The target is isoform 2 of AP-1 complex subunit sigma-1A.

Target sequence: MMRFMLLFSRQGKLRLQKWYLATSDKERKKMVRELMQVVLARKPKMCSFLEWRDLKVVYKRYASLYFCCAIEGQDNELITLELIHRYVELLDKYFGSVCELDIIFNFEKAYFILDEFLMGGDVQDTSTFPFSH

Starting binder, a 74-residue minibinder: QRYSESFRRAMDALAERLKPIHPEIVARGLIPPGRTPEEIIAEAADDMVEVLRDLRPGISDEEILRFFLEKAAR

Backbone model:
């Protein structure tokens, strides 16, 4: 099961958060702060996968934005990375050379695109991606 | 980076575009309260200039300006 999706700037400014497991606002803020610090401290050539708490984290930088997804141990990291790539493609098609400003100005559309993409594909369970039928 | 008049006008246009939605983006936690639209745009633009220079070493100031003019246009 996917636990959450984050978009944040290179300076650690949260731009989008989507939570799929009930989590208090206080715990969300703590987790976001910790995870951004871990991801932003990584050197540019380190791999897109890391272990954090009891989760696997998949991230990728695209232009001014980090895309960061937390998944459970049974979930597939490679499928998750492809999901991030697909979401970037959708944003890029809609906004043209997507950047942080596009998300700030059009946050409602960015959330809508994410929801339609994930809900339409049933991607919250990345251990077996069911779209192949 | 030294700002030209064209660059300043692009930043002002982006700040004006942000003003109507500013209360909602604060409420959603996308920016801290107490930041003006002008401050938000300036900070995001400075970051994006760094990114463009990292991605394309030797990018000209004119190419950077064109990027922001495109984002300022609707």
């Amino acid at each position: 099961m996917m636990r959450f999706m984050l978009l944040f700037s290179r300076q650690g400014k949260l731009r989008l958060q989507k939570w799929y497991l009930a989590t208090s606002d206080k715990e969300r803020k703590k987790m976001v702060r910790e995870l951004m610090q871990v991801v932003l401290a990584r050197k540019p050539k380190m791999c897109s996968f890391l272990e954090w708490r009891d989760l696997k984290v998949v991230y990728k930088r695209y232009a001014s934005l980090y895309f960061c997804c937390a998944i459970e141990g049974q979930d597939n990291e490679l499928i998750t990375l492809e999901l991030i790539h697909r979401y970037v493609e959708l944003l890029d098609k809609y906004f043209g050379s997507v950047c942080e400003l596009d998300i700030i100005f059009n946050f409602e559309k960015a959330y809508f695109i994410l929801d339609e993409f994930l809900m339409g594909g049933d991607v919250q369970d990345t251990s077996t991606f069911p779209f192949s039928h | 980076q030294r700002y030209s008049e064209s660059f300043r006008r692009a930043m002002d246009a982006l700040a004006e575009r942000l003003k109507p939605i500013h209360p909602e983006i604060v409420a959603r936690g996308l920016i801290p309260p107490g930041r003006t639209p002008e401050e938000i745009i300036a900070e995001a633009a400075d970051d994006m200039v760094e990114v463009l220079r990292d991605l394309r070493p030797g990018i000209s100031d004119e190419e950077i300006l064109r990027f922001f003019l495109e984002k300022a246009a609707r």

Nothing here was measured in the lab: every structure and every outcome is a computational prediction.

The first variant is p.Arg28Ala, in the binder's helix 1, where the arginine packs against the target's Phe107. The change is predicted to be neutral for binding. Alanine only grazes target Gln17, while binder Leu18 picks up target Ile104, so the arginine's packing looks dispensable here. The starting design remains the baseline.

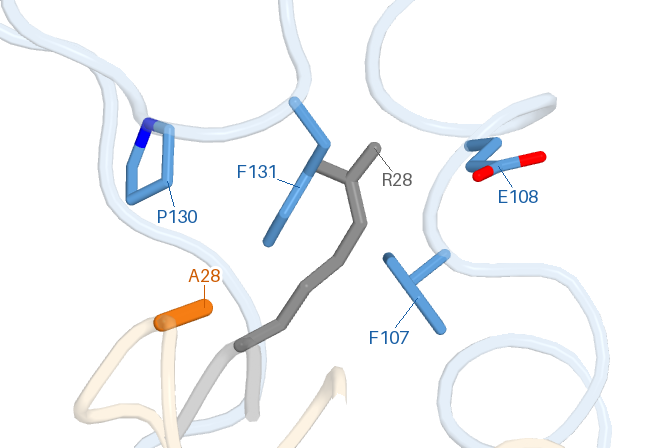
The p.Arg28Ala site near target Phe107 and Glu108, with the old side chain gray, the new one orange and target residues blue. Dashes in these pictures mark polar contacts in a single prediction; the text goes by what most predictions agree on, which may be fewer bonds.

Next, p.Glu24Gln comes with p.Asp47Glu. Binder Glu24, in helix 1, touches target Phe107 and sits near the like-charged Glu108. Binder Asp47, in helix 2, salt-bridges to target Arg10 and hydrogen-bonds to Gln11, close to the acidic Glu100. In the modelled complex the pair is affinity-neutral. Gln24 keeps Phe107, and Glu47 keeps the salt bridge while trading Gln11 for packing on Ser64. With the main contacts preserved, little apparently changes. Neither mutation is kept.

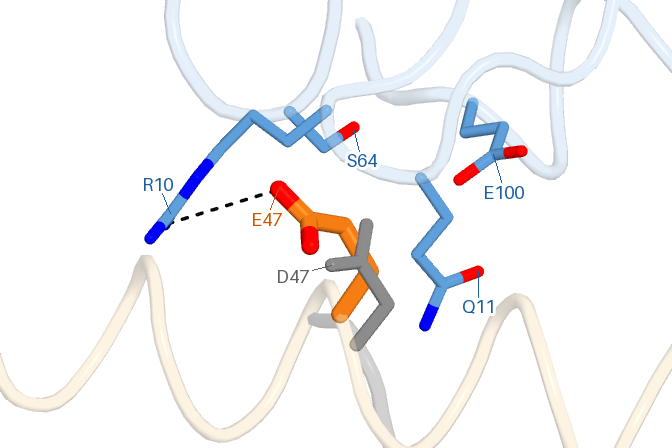
The p.Asp47Glu site with target Arg10, Gln11, Ser64 and Glu100.

In helix 2, p.Glu50Trp replaces another salt-bridge partner of target Arg10. So edited, the binder is expected to bind about as strongly. The indole packs on Arg10, and binder Asp54 gains a salt bridge to target Arg61. Aromatic rings pair well with arginine, which may offset the lost charge. The baseline stands.

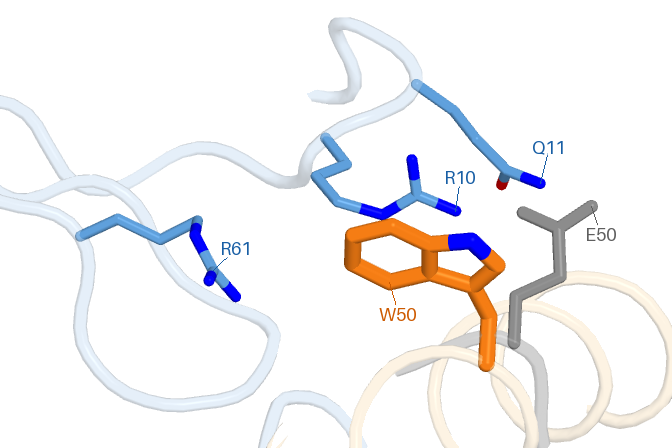
The p.Glu50Trp site with target Arg10, Gln11 and Arg61.

The mutation p.Ile21Asp alters a helix 1 residue that rests on target Phe105. It is predicted to hurt binding. No reliable pose emerges, so there are no new contacts to read, but a carboxylate would probably be costly to bury against a phenyl ring. Ile21 stays.

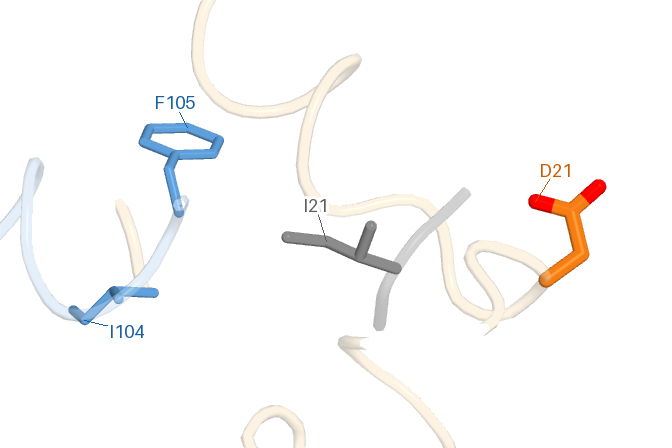
The p.Ile21Asp site, overlaid on the earlier design's pose, with target Ile104 and Phe105.

The same p.Ile21Asp is then combined with p.Asp47Gln, changing both the Phe105 contact and an acid that engages target Arg10 and Gln11. The combination is computed to reduce affinity, again without a trustworthy pose, and is dropped. Since Asp21 does this alone, we learn little about Gln47.

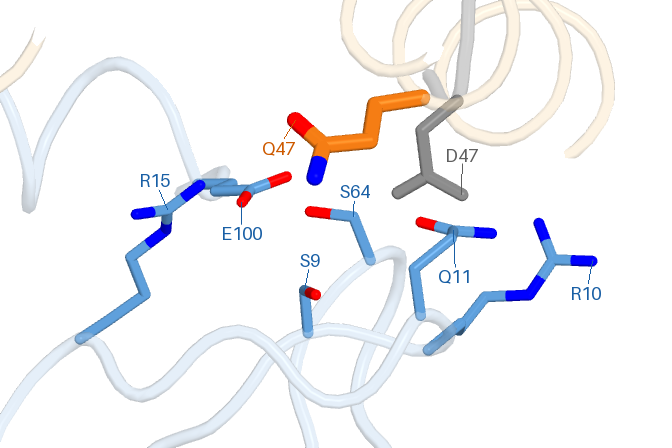
The p.Asp47Gln site, overlaid on the earlier design's pose, with target Arg10, Gln11, Ser64 and Glu100.

Now take p.Ile25Asn with p.Met48Gln. Binder Ile25, in helix 1, lies against target Phe107, and Met48, in helix 2, against target Cys99. With both mutations, the binder is predicted to bind more strongly. Asn25 still touches Phe107 and hydrogen-bonds to the backbone of target Ile104, while Gln48 hydrogen-bonds to target Ser64. Both amides find polar partners that the old side chains did not use, a plausible source of the gain, though neither can be credited separately. This becomes the baseline.

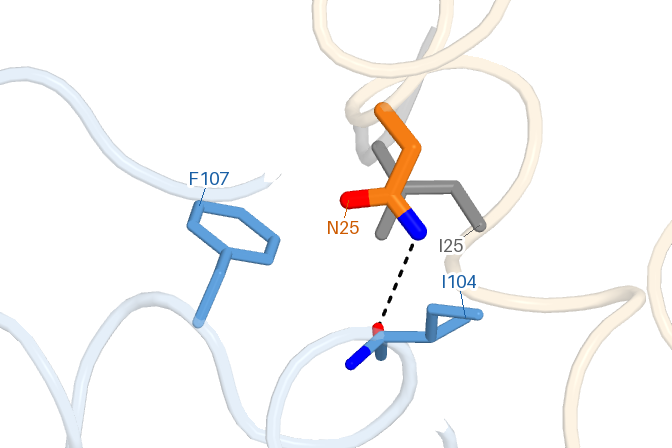
The p.Ile25Asn site with target Ile104 and Phe107.

The following variant pairs p.Arg28Asp with p.Leu30Val. Both binder residues pack on target Phe107, and Leu30, in the loop after helix 1, also meets target Arg15 through packing and a backbone hydrogen bond. The change is predicted to hurt binding badly, and the binder cannot be placed with confidence. Alanine was tolerated at 28, so I would suspect the new acid near target Glu108, the shorter branched residue at 30, or both. The pair is discarded.

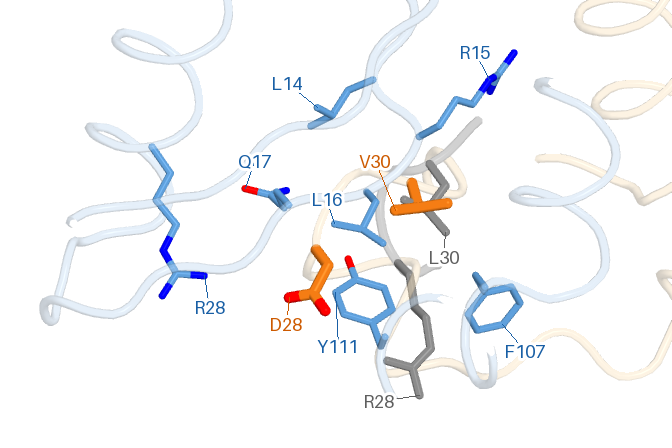
The p.Arg28Asp and p.Leu30Val sites with target Arg15, Phe107 and Tyr111.

With p.Asn25Trp, a large ring replaces the amide that bonds to the target's Ile104 backbone and touches Phe107. This variant is affinity-reducing in the model. Trp25 packs on target Arg15, Ile104 and Phe107, but the hydrogen bond goes, and binder Leu30 loses both Phe107 and its backbone bond to Arg15. The indole seems to crowd the neighbouring loop. Asn25 is retained.

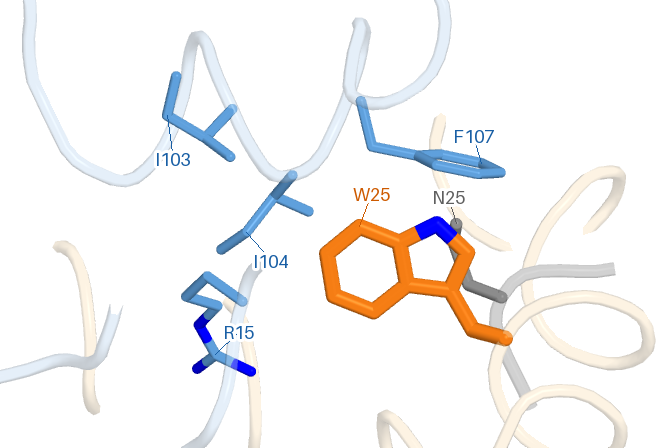
The p.Asn25Trp site with target Arg15, Ile104 and Phe107.

Next come p.Glu50Leu and p.Arg74Phe. Binder Glu50 pairs with target Arg10, and the C-terminal Arg74 hydrogen-bonds to the backbone of target Phe95. Edited this way, the binder is expected to bind far less strongly, with no dependable pose. Tryptophan showed that position 50 can do without its charge, which casts suspicion on Phe74, but leucine lacks an aromatic face and may share the blame. Neither is kept.

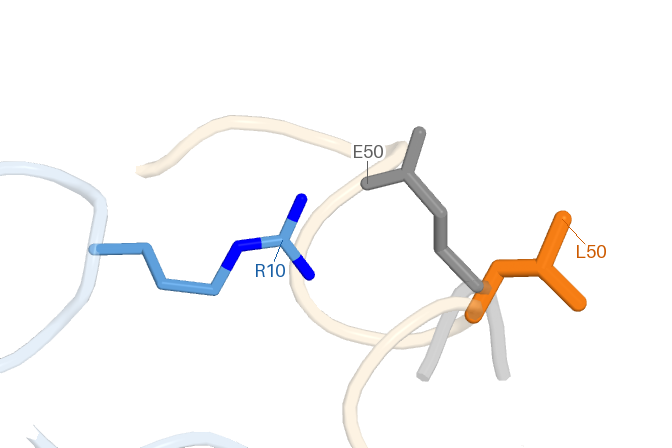
The p.Glu50Leu site, overlaid on the earlier design's pose, with target Arg10.

Back in helix 1, p.Leu14Trp enlarges a binder residue that packs on target Phe105. The predicted harm to binding is large, and no convincing pose is found. Presumably the space around Phe105 fits a leucine but not an indole. Leucine stays.

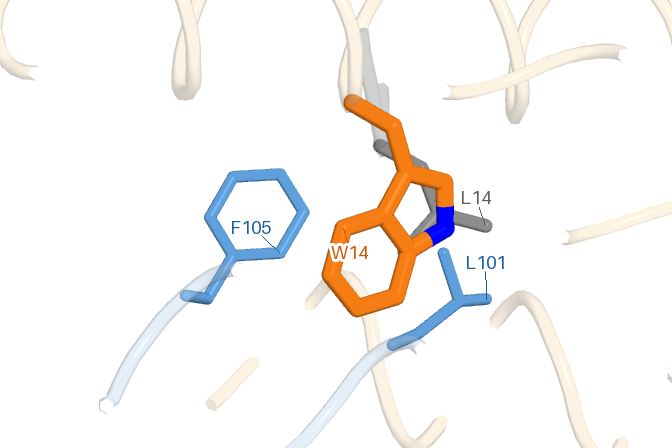
The binder's p.Leu14Trp site with target Leu101 and Phe105.

The mutation p.Glu50Tyr returns to the helix 2 acid that pairs with target Arg10. It is modelled as affinity-neutral. Tyr50 packs on Arg10, while binder Asp47 loses its hydrogen bond to target Gln11. As with tryptophan, a ring appears to be a fair exchange for the salt bridge. The baseline is unchanged.

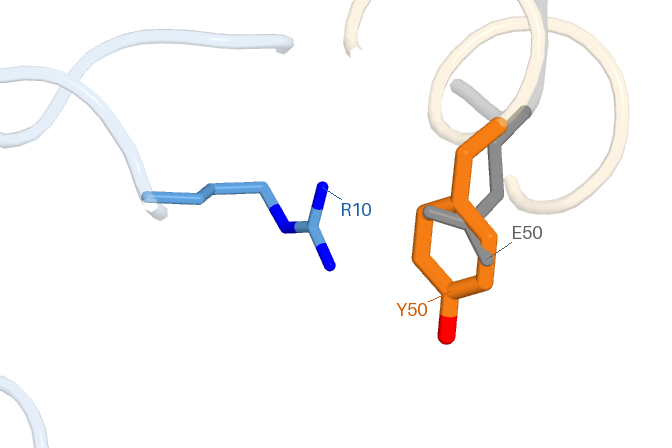
The p.Glu50Tyr site with target Arg10.

In p.Phe68Asp with p.Arg74Gly, the binder residues concerned are Phe68, which sits on target Leu101 from helix 3, and Arg74, which bonds to the target's Phe95 backbone. The resulting binder is predicted to bind less strongly. Neither new residue holds a steady contact, and the pose shifts: binder Arg28 pairs with target Glu108, but Asn25 loses its backbone partner. Removing a hydrophobic contact and a polar one together probably loosens this end of the binder. Both mutations are dropped.

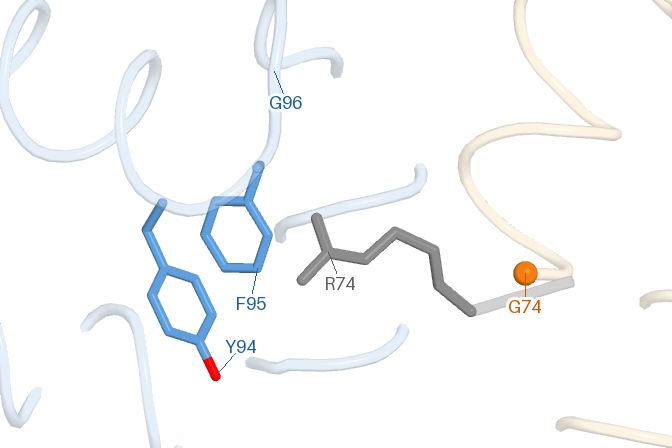
The p.Arg74Gly site with target Tyr94, Phe95 and Gly96.

Within helix 1, p.Arg17Phe is joined by p.Glu24Ile. Binder Arg17 packs on target Phe105, and Glu24 on Phe107, near Glu108. The change is computed to hurt binding. Phe17 keeps the Phe105 contact, but Ile24 has no lasting partner, and binder Asn25 and Leu30 slip off target Phe107 and Arg15, respectively. That lost packing may outweigh a new salt bridge from binder Arg28 to Glu108. The baseline holds.

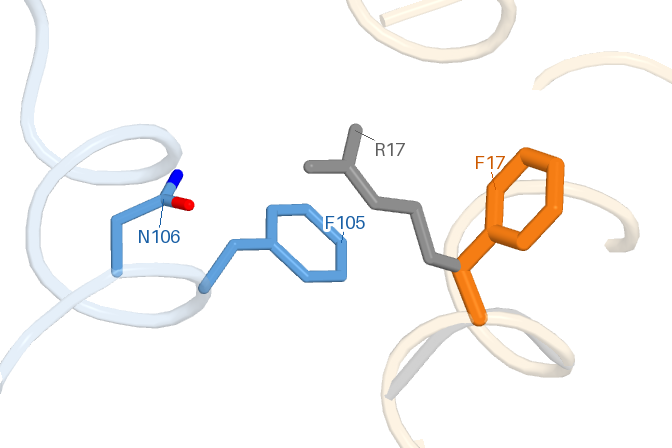
The p.Arg17Phe site with target Phe105 and Asn106.

On its own, p.Glu24Arg reverses the charge of that same binder residue beside target Phe107 and Glu108. The variant is strongly affinity-enhancing in the prediction. Arg24 forms a salt bridge with Glu108, although binder Asn25 and Leu30 lose their hydrogen bonds to the target and Arg28 leaves Phe107. Repulsion has become attraction, and the positive charge is probably what matters, since the variants with uncharged glutamine or isoleucine here brought no gain. This is the new baseline.

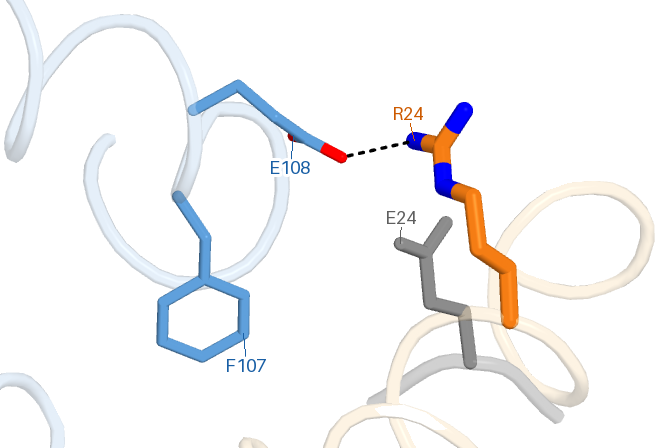
The p.Glu24Arg site with target Phe107 and Glu108.

In helix 2, p.Asp54Glu lengthens an acid that has no steady contact with the target. With this mutation, the binder is expected to bind more strongly. Glu54 forms a salt bridge with target Arg61. Aspartate reached that partner in the Trp50 variant, so the extra methylene likely makes a marginal pairing easier. Glu54 joins the baseline.

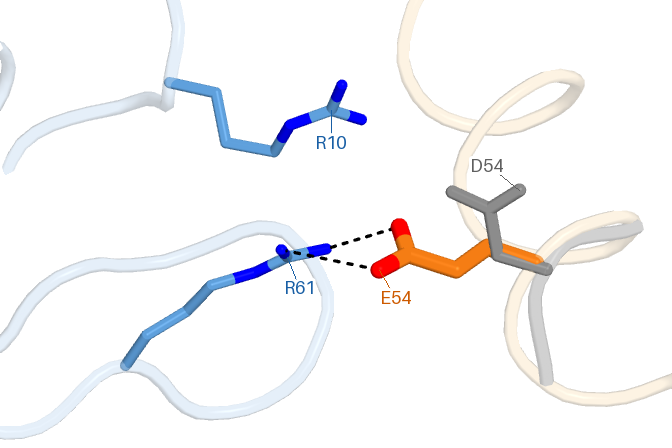
The p.Asp54Glu site with target Arg10 and Arg61.

One residue along, p.Leu55Arg replaces a binder leucine that packs on target Ala63. The change is predicted to hurt binding severely. Arg55 still touches Ala63, so the contacts do not explain the drop. A positive charge may simply be unwelcome at a nonpolar spot near the target's arginines. Leu55 is kept.

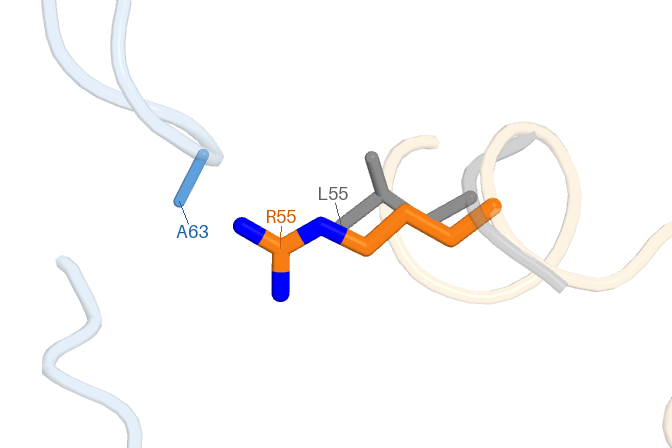
The p.Leu55Arg site with target Ala63.

Then p.Ile31Val is paired with p.Gln48Ile. Binder Ile31, in the loop, touches target Phe107, and Gln48 hydrogen-bonds to target Ser64. In the computed complex this variant is affinity-reducing. Val31 keeps Phe107, while Ile48 gives up the hydrogen bond to pack on target Cys99 and Leu101. That fits a preference for an amide at 48, though the smaller valine may contribute. Neither is adopted.

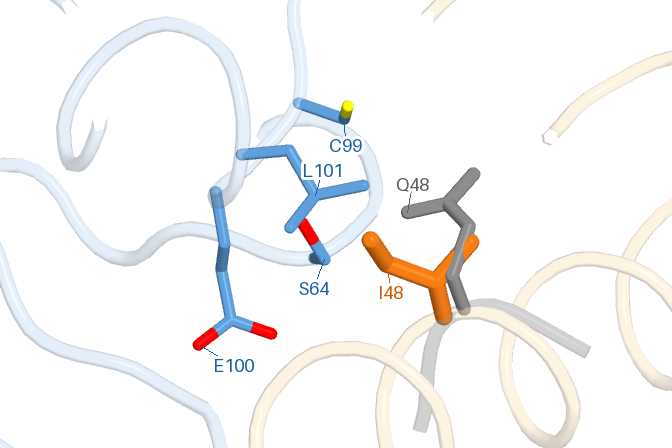
The p.Gln48Ile site with target Ser64, Cys99 and Leu101.

The best design overall carries p.Glu24Arg, p.Ile25Asn, p.Met48Gln and p.Asp54Glu. Its interface is confidently modelled, and it is predicted to bind far better than the starting design.

Final sequence: QRYSESFRRAMDALAERLKPIHPRNVARGLIPPGRTPEEIIAEAADDQVEVLRELRPGISDEEILRFFLEKAAR

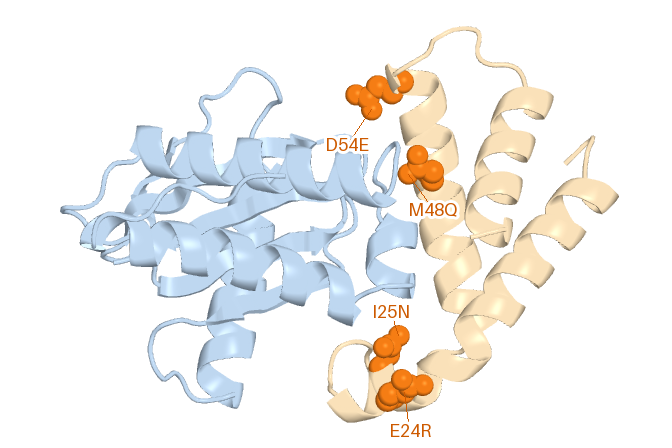
The whole final complex, with the target pale blue, the binder pale orange and side chains that differ from the start shown as orange spheres.

The predictions favor a binder that covers the target's hydrophobic patch with well-fitted side chains. Binder Leu14, Leu18, Ile21 and Ile41, together with Arg17, surround target Phe105. Asn25, Leu30 and Ile31 meet target Phe107, while Ala44, Phe67 and Phe68 cover target Leu101 and Cys99. Aliphatic residues of moderate size seem to suit positions 14 and 21, as leucine does at 55, against target Ala63.

Around that patch, the predictions favor complementary charge. Target Glu108 calls for a basic partner: arginine at binder position 24 gives the largest gain, although in the final model Arg28 holds the salt bridge, so the benefit may lie in the local charge more than in one fixed pair. Target Arg10 and Arg61 suit acids at binder positions 47 and 54, with glutamate preferred at 54, while 50 accepts glutamate, tyrosine or tryptophan. Binder Lys71 and Arg74 pair with target Asp102 and the backbone from Tyr94 to Ser97. Amides at 25 and 48 are favored as a pair, with Gln48 keeping its bond to target Ser64.

The predictions argue against tryptophan at binder positions 14 and 25, aspartate at 21, arginine at 55 and an acid facing target Glu108. Replacing binder Leu30, Phe68 or Arg74 also looks risky, though each was changed only alongside another mutation.